The target was an LCCL domain-containing protein from the leotiomyceta fungi, possibly a single domain of it. Its site combined a largely nonpolar helical surface, neighbouring loops and several strands.

Target sequence: MAAPASKTTKDLNGNWTMNKTLSDSSDPVLSLQGVGFLTRKAIGLATVTLEIKQYEGPPKPPNTATDVVTHIDIIQSASKLSSTEEKRCFDNFPRTHTDWLFGTVEGRSRWVSLDEVTDEFLKKDWLVEGEGQSFITNVAENKEKGWVAEQVWGFQIVDGERRYCRHVVVTKGSERAQIRLVYDYDEQ

Starting design, a 68-residue minibinder: HPQLPMLAYLIPFANEMIDAHPDKDSQEYKEMVAERKSLKEPYRAIKAKYDANGGKVTPEDFLYLFGF

Predicted complex (target, then binder):
Amino acid sequence: MAAPASKTTKDLNGNWTMNKTLSDSSDPVLSLQGVGFLTRKAIGLATVTLEIKQYEGPPKPPNTATDVVTHIDIIQSASKLSSTEEKRCFDNFPRTHTDWLFGTVEGRSRWVSLDEVTDEFLKKDWLVEGEGQSFITNVAENKEKGWVAEQVWGFQIVDGERRYCRHVVVTKGSERAQIRLVYDYDEQ
Amino acid sequence: HPQLPMLAYLIPFANEMIDAHPDKDSQEYKEMVAERKSLKEPYRAIKAKYDANGGKVTPEDFLYLFGF
Repeated sequence: MAAPASKTTKDLNGNWTMNKTLSDSSDPVLSLQGVGFLTRKAIGLATVTLEIKQYEGPPKPPNTATDVVTHIDIIQSASKLSSTEEKRCFDNFPRTHTDWLFGTVEGRSRWVSLDEVTDEFLKKDWLVEGEGQSFITNVAENKEKGWVAEQVWGFQIVDGERRYCRHVVVTKGSERAQIRLVYDYDEQ
Repeated sequence: HPQLPMLAYLIPFANEMIDAHPDKDSQEYKEMVAERKSLKEPYRAIKAKYDANGGKVTPEDFLYLFGF
């Protein structure tokens, strides 16, 4: 349920379940990203689970650098809807992906300090647990549809318990949606 | 194929929602019918690609669902 102290932004390894009571609805961000009503309804009914493998290694192509960076591989399951695999490389190198749901999206991931976070919603409410606490940020852009999604991942106290959280902001022109997602740690 | 299970679920789900809707002249009904139509083409295209590729996926076939 609560995240053990051993789980930090530097060690997200394990299994997590989205807490639907503590999380905001994804509907406003998905709507702004152009996801249809029926699809949003199906997603809202799903139980979302994450299996996370976090490790260090060289960057992935097309980045040819040789320095060690963080990788986070996630198997995300949404009840009986889908099981997806996300492979995030923390080299801030832009990579493009195209799918039927979100279209063509250019994404990048990196470590960030709280001082580098300028959006007030993305910046607020994080636990800072020790010197040099860093956070995870992701940026995704769909240039054709005109939206940008930005996230910060970290840990917070939610209803008196330490929880893994993601803050998500989607902007499209003058429109904006923001949500907090809260995850339970699955001990096993 | 990672995108096929979601589309295979969504199409019957859309049928149920459309069939249960009380007002077939409403904008909501028309939007649901249009959305269902928009799901069928990617389903057929992805399945045809998947079948033609011997049931193998490529890195480009993965979907970043819920982690946007």

The binder's two helices lay against target F37 to L45, L81 and W100, while its C-terminal loop ran along the strands. Below, residues not marked as the target's belong to the binder. All structures and effects on binding described here were computed, and none was measured in a laboratory.

## Trial 1: M6→G

M6→G seemed to leave predicted affinity about where it was. In the first helix, M6 had rested against target I43 and W100 and shared a backbone hydrogen bond with target L81, whereas glycine only grazed target S82. The contacts did not explain why this loss was tolerated. The starting design remained the current lead.

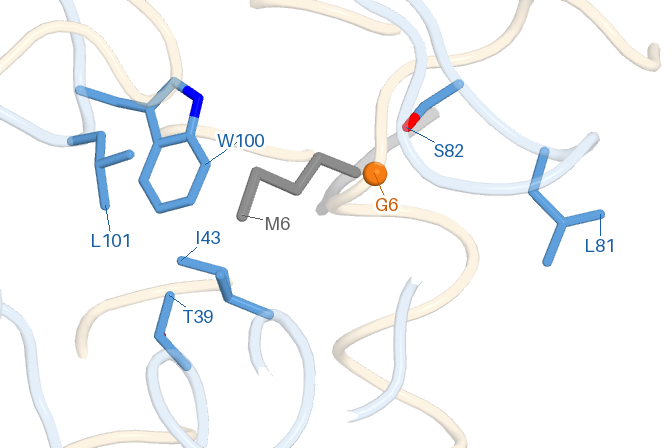
M6→G near target I43, L81, S82 and W100, with the old side chain in gray, the new in orange and target residues in blue. In every panel, a dashed line is a polar contact in that particular model; the text counts only contacts that most of the models share.

## Trial 2: L10→K and P42→M

With L10→K and P42→M, the binder's predicted affinity fell. L10, in the first helix, had packed against target T39 and W100, but lysine scarcely reached target T39. In the second helix, methionine kept proline's contact with target W100. Placing a charge at a nonpolar contact was a plausible cause, although the replacements were not separated.

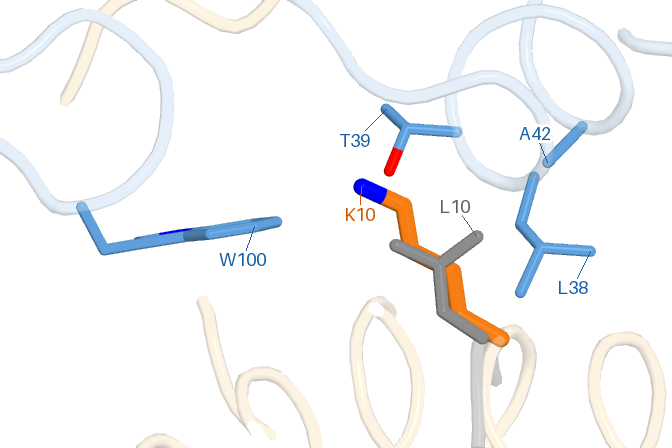
L10→K beside target L38, T39, A42 and W100.

## Trial 3: L7→F and L65→V

The modelled interaction of the L7→F and L65→V variant roughly kept the strength of the current lead. Phenylalanine in the first helix met target W100 as leucine had, and loop position 65 touched the target only lightly with either side chain. Both replacements preserved nonpolar character, which may explain the tolerance. Neither was kept.

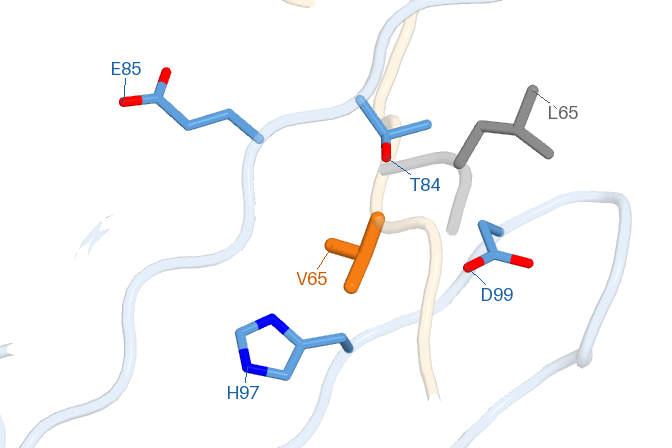
L65→V near target T84, E85, H97 and D99, with the old binder laid onto the new pose.

## Trial 4: F62→R

For F62→R, predicted affinity improved, and the variant became the current lead. In the loop, F62 had lain against target E85, with a hydrogen bond from its backbone to target H97. Arginine made no consistent target contact, although M6 gained one with target L81. A charged side chain may have suited an exposed position better than an aromatic ring, but the local contacts did not account for the gain.

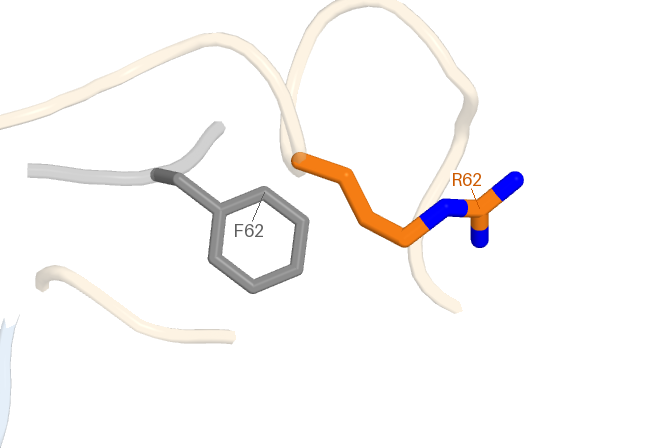
F62→R, with the old binder laid onto the new pose and no target residue close enough to be drawn.

## Trial 5: G67→S and F68→Y

Taking on G67→S and F68→Y brought little change in predicted binding. At the end of the loop, glycine had only brushed target F102, whereas serine hydrogen-bonded to target E86 and, through its backbone, to target R88 and Q151. Tyrosine exchanged the contacts of F68 with target R88 and V168 for target F102, V105, A140 and W147. The new contacts gave no evident net advantage, and the pair was set aside.

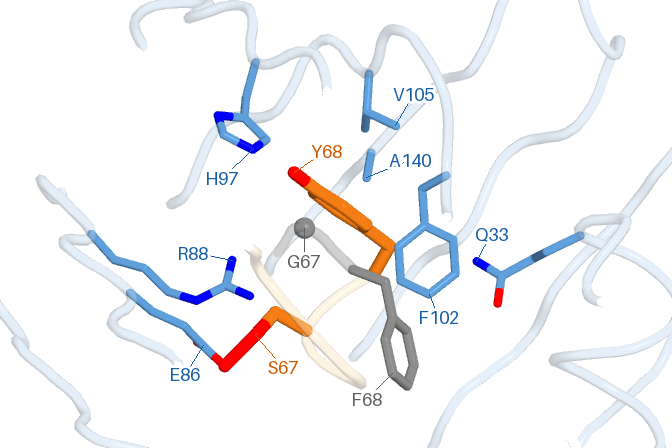
G67→S and F68→Y among target E86, R88, F102, V105 and A140.

## Trial 6: L7→A and E35→K

The L7→A and E35→K variant was predicted to bind far more loosely than the current lead. It could not be placed reliably on the target, so only the old contacts offered clues. L7 had leaned on target W100. E35, in the second helix, had hydrogen-bonded to the backbone of target F37, L38 and T39 and to the side chain of that threonine. These residues begin a helix, where exposed amide groups favour a negative partner, a role lysine cannot fill.

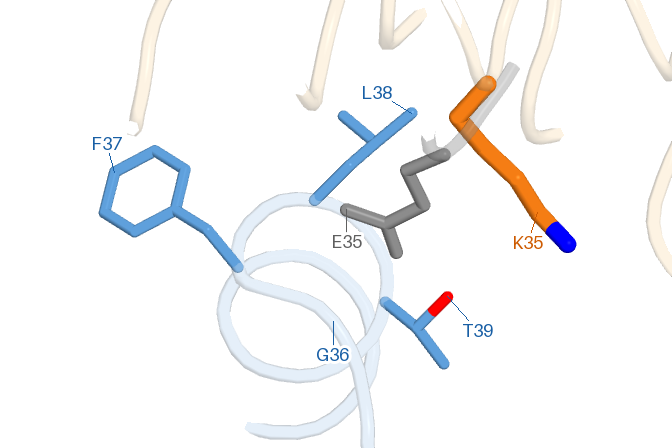
E35→K beside target G36, F37, L38 and T39.

## Trial 7: P5→M and E35→Y

P5→M with E35→Y appeared to leave predicted affinity lower. In the first helix, methionine turned proline's glancing contacts into packing against target K80, L81 and S82. Tyrosine still met target G36 and L38 and hydrogen-bonded to target T39, but glutamate's bonds to the target backbone were gone. Their loss probably outweighed the added packing.

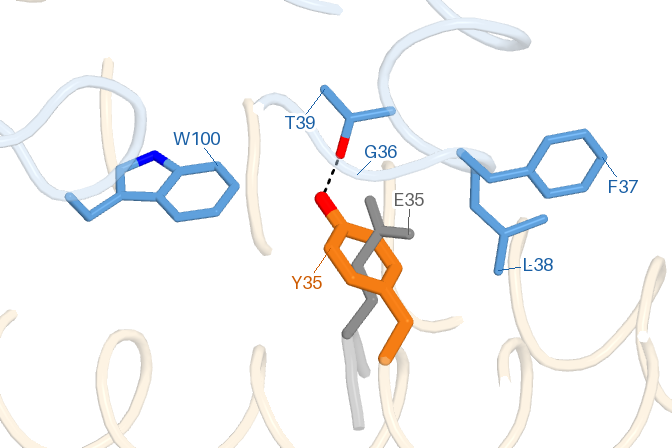
E35→Y with target G36 to T39 and W100.

## Trial 8: Q3→K and E35→M

When the binder carried Q3→K and E35→M, its predicted affinity fell sharply, and no dependable arrangement of the complex emerged. Q3, early in the first helix, had touched target D99 and W100. Methionine approximates glutamate in length but lacks the carboxylate that had capped the target helix. Every variant lacking E35 fared worse, which implicated that cap, although each carried a second replacement.

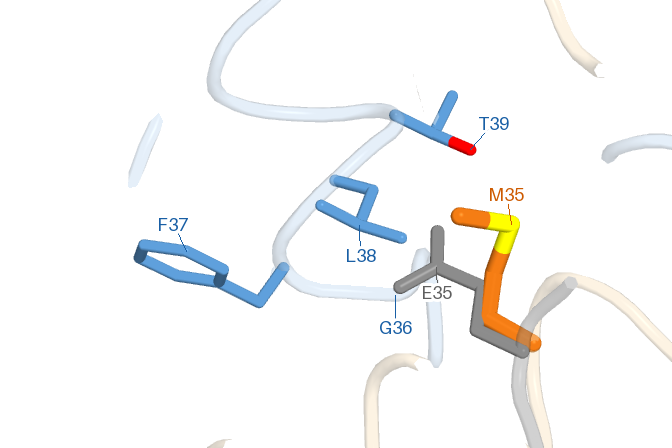
E35→M near target G36 to T39, with the variant laid onto the earlier design's pose.

## Trial 9: P5→D and E28→L

The modelled interaction of the P5→D and E28→L variant gained greatly in strength, and both replacements entered the current lead. E28, in the second helix, had made no lasting target contact, whereas leucine settled against target F37. Aspartate, like proline, only skimmed target L81. Covering the aromatic ring with a nonpolar side chain offered one explanation, but the loop contacts also changed and neither replacement was tested alone.

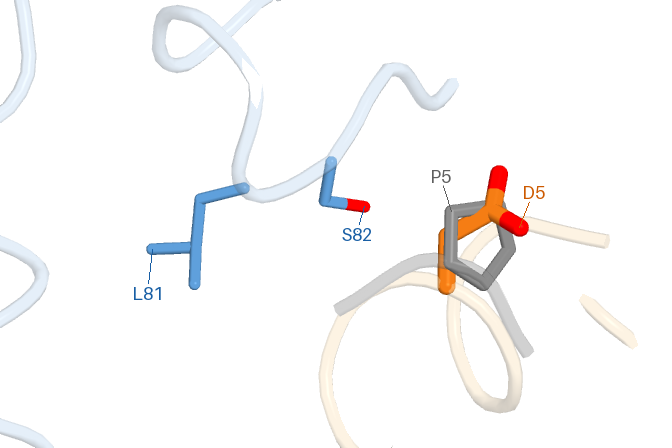
P5→D beside target L81 and S82.

## Trial 10: L10→S and P42→M

For L10→S and P42→M, predicted affinity was greatly diminished. L10 had bridged target T39, L81 and W100, while the small, polar serine merely grazed target A42. M6 also lost its backbone hydrogen bond with target L81. Methionine again kept contact with target W100, so lost packing at position 10 seemed the likelier cause, though a cost from P42→M could not be excluded.

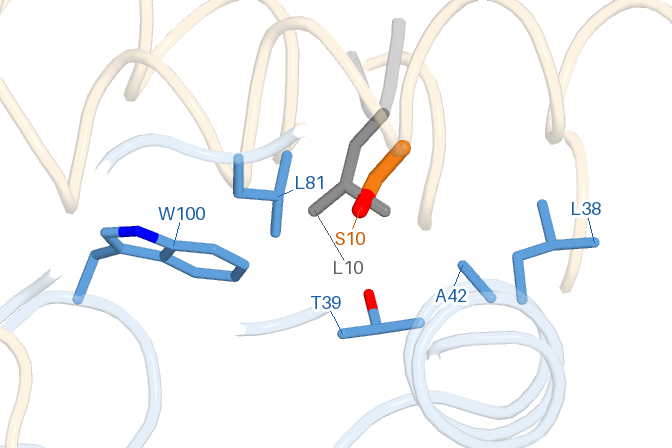
L10→S among target T39, A42, L81 and W100.

## Trial 11: F13→Y and F66→N

Introducing F13→Y and F66→N resulted in a large loss of predicted binding. In the first helix, tyrosine retained phenylalanine's contacts with target K41, A42 and L45. In the loop, asparagine gave up the packing of F66 against target V105 and A140 and lay loosely by target H97 to D99. The binder also shifted on the target. This suggested the loss of a nonpolar anchor, without ruling out harm from the added hydroxyl.

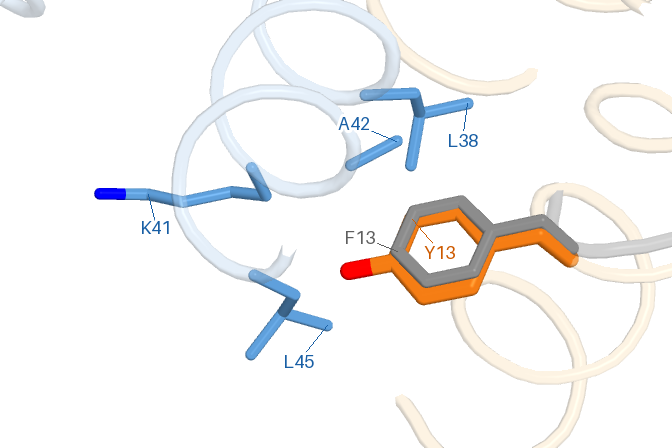
F13→Y beside target L38, K41, A42 and L45.

## Trial 12: L10→N and M32→Y

The L10→N and M32→Y variant was computed to be a much looser binder than the current lead. Asparagine, close to leucine in size but polar, made only faint contacts with target L38, T39, A42 and W100. In the second helix, tyrosine met target F37 and L38 as methionine had, but nearby L28 lost its contact with target F37. Either change could have contributed, and the result again fitted a need for nonpolar packing at position 10.

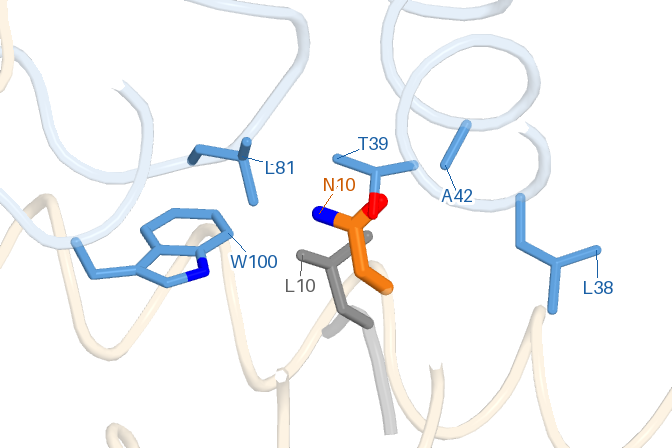
L10→N among target L38, T39, A42, L81 and W100.

## Trial 13: P42→N and R62→E

P42→N with R62→E seemed to leave predicted affinity essentially unchanged, and the pair was not adopted. Asparagine preserved proline's contact with target W100. In the current lead, R62 had sat near the similarly charged target K87. Glutamate removed that pairing, lay against target E85 and hydrogen-bonded to its backbone. The tolerated reversal suggested that position 62 did not require a positive charge.

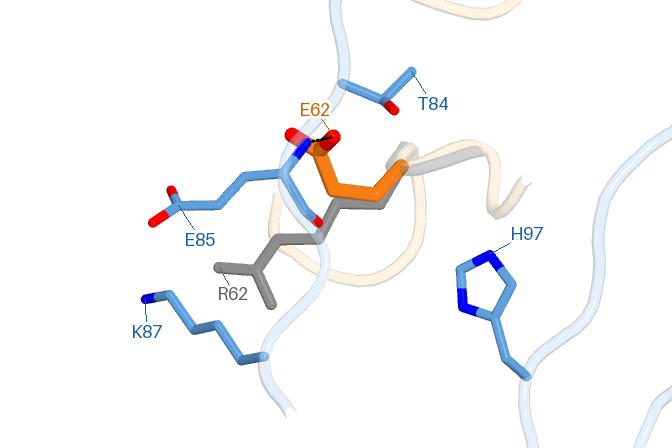
R62→E near target T84, E85, K87 and H97.

## Trial 14: Y64→F

With Y64→F, the binder's predicted affinity held about steady. The ring of this loop residue stayed against target H97, and its backbone still bonded to target D99. Contact with target E86 and a hydrogen bond to the backbone of target K87 were lost. The hydroxyl appeared dispensable, perhaps offset by new packing from L65 and F66. The current lead retained tyrosine.

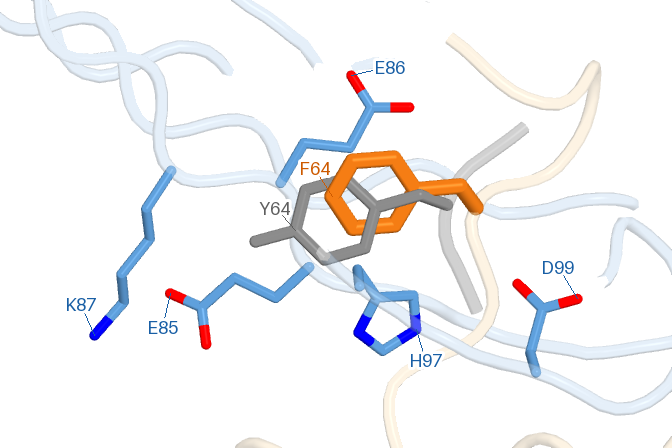
Y64→F beside target E86, K87, H97 and D99.

## Trial 15: G67→M

The modelled interaction of the G67→M variant was about as strong as that of the current lead. Glycine had made only marginal contacts with a mostly nonpolar patch including target V29, V168 and L181. Methionine reached target L30, but the cost of ordering its flexible side chain may have cancelled the benefit. It was not carried forward.

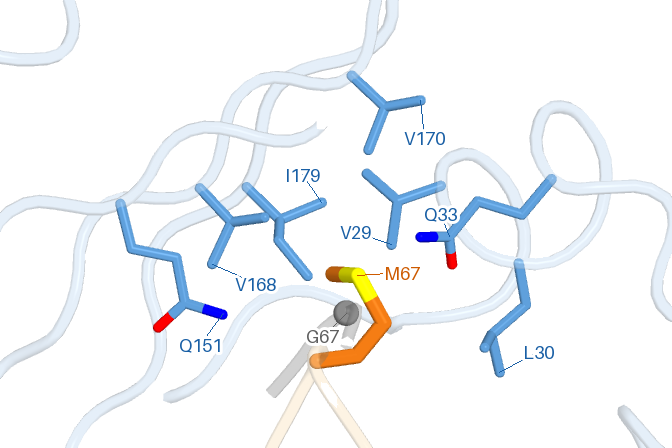
G67→M near target V29, L30, Q151 and V168.

## Trial 16: P42→N and G67→I

For P42→N and G67→I, predicted affinity improved, and both joined the current lead. Asparagine again maintained contact with target W100. Isoleucine packed against both target V29 and L30, while F66 gained a backbone hydrogen bond to target Q151 and F68 met target Q76. Branched and less flexible than methionine, isoleucine may have seated the loop more firmly, although its effect was not isolated.

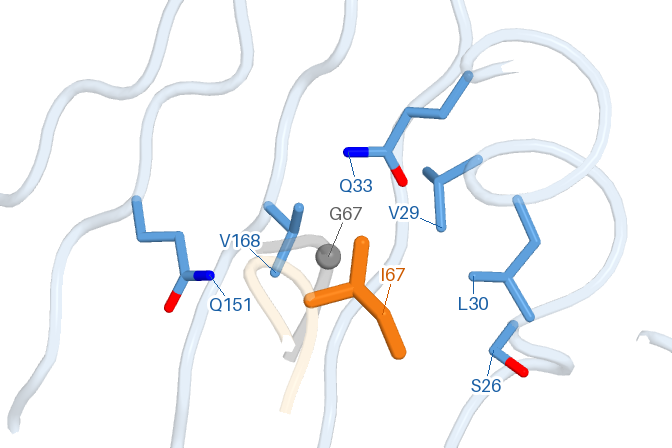
G67→I near target V29, L30, Q33 and Q151.

## Trial 17: A14→W

Taking on A14→W produced a large loss of predicted binding, and the replacement was rejected. In the first helix, alanine had just reached target L38. Tryptophan packed against that residue, as did binder I18, but L10 lost contact with target T39. The bulky ring probably disturbed the close fit of the helices.

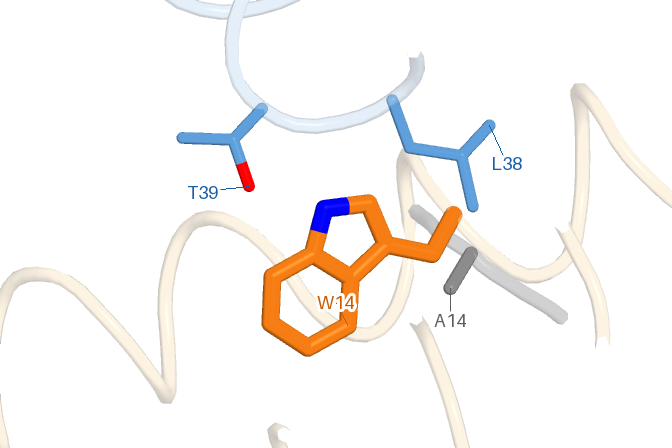
A14→W beside target L38 and T39.

## The final design and the target's preferences

The best design came from trial 16 and carried P5→D, E28→L, P42→N, F62→R and G67→I. It was predicted to bind far better than the starting design, with a confidently modelled interface.

Final sequence: HPQLDMLAYLIPFANEMIDAHPDKDSQLYKEMVAERKSLKENYRAIKAKYDANGGKVTPEDRLYLFIF

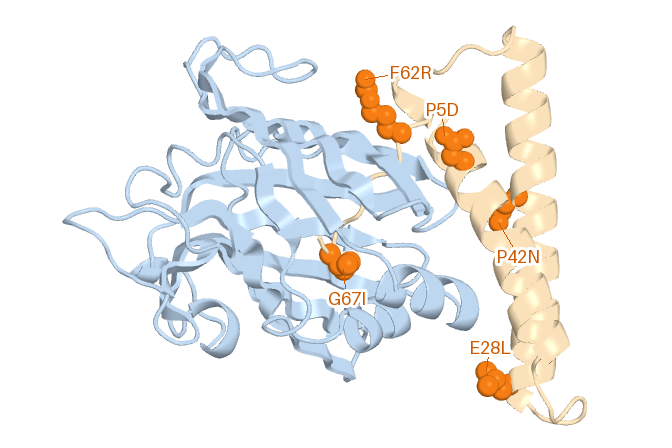
The final complex, with the target in pale blue, the binder in pale orange and side chains that differ from the start as orange spheres.

The predictions favoured glutamate at binder position 35, capping the target helix at F37 to T39, with nonpolar side chains nearby. Binder L28 and M32 covered target F37, binder F13 lay along the same helix, and binder L10 joined L7 and L39 around target W100. In the loop, they favoured an aromatic residue at 66, facing target F102, V105 and A140, and a branched nonpolar one at 67, facing target V29 and L30. At 62, arginine did better than phenylalanine and formed a salt bridge with target E85 in the final model, though glutamate was also tolerated.

Many of these preferences were inferred from paired replacements. Within that limit, the predictions argued against removing the carboxylate at 35, placing polar side chains at 10 or 66, and putting a bulky ring at 14.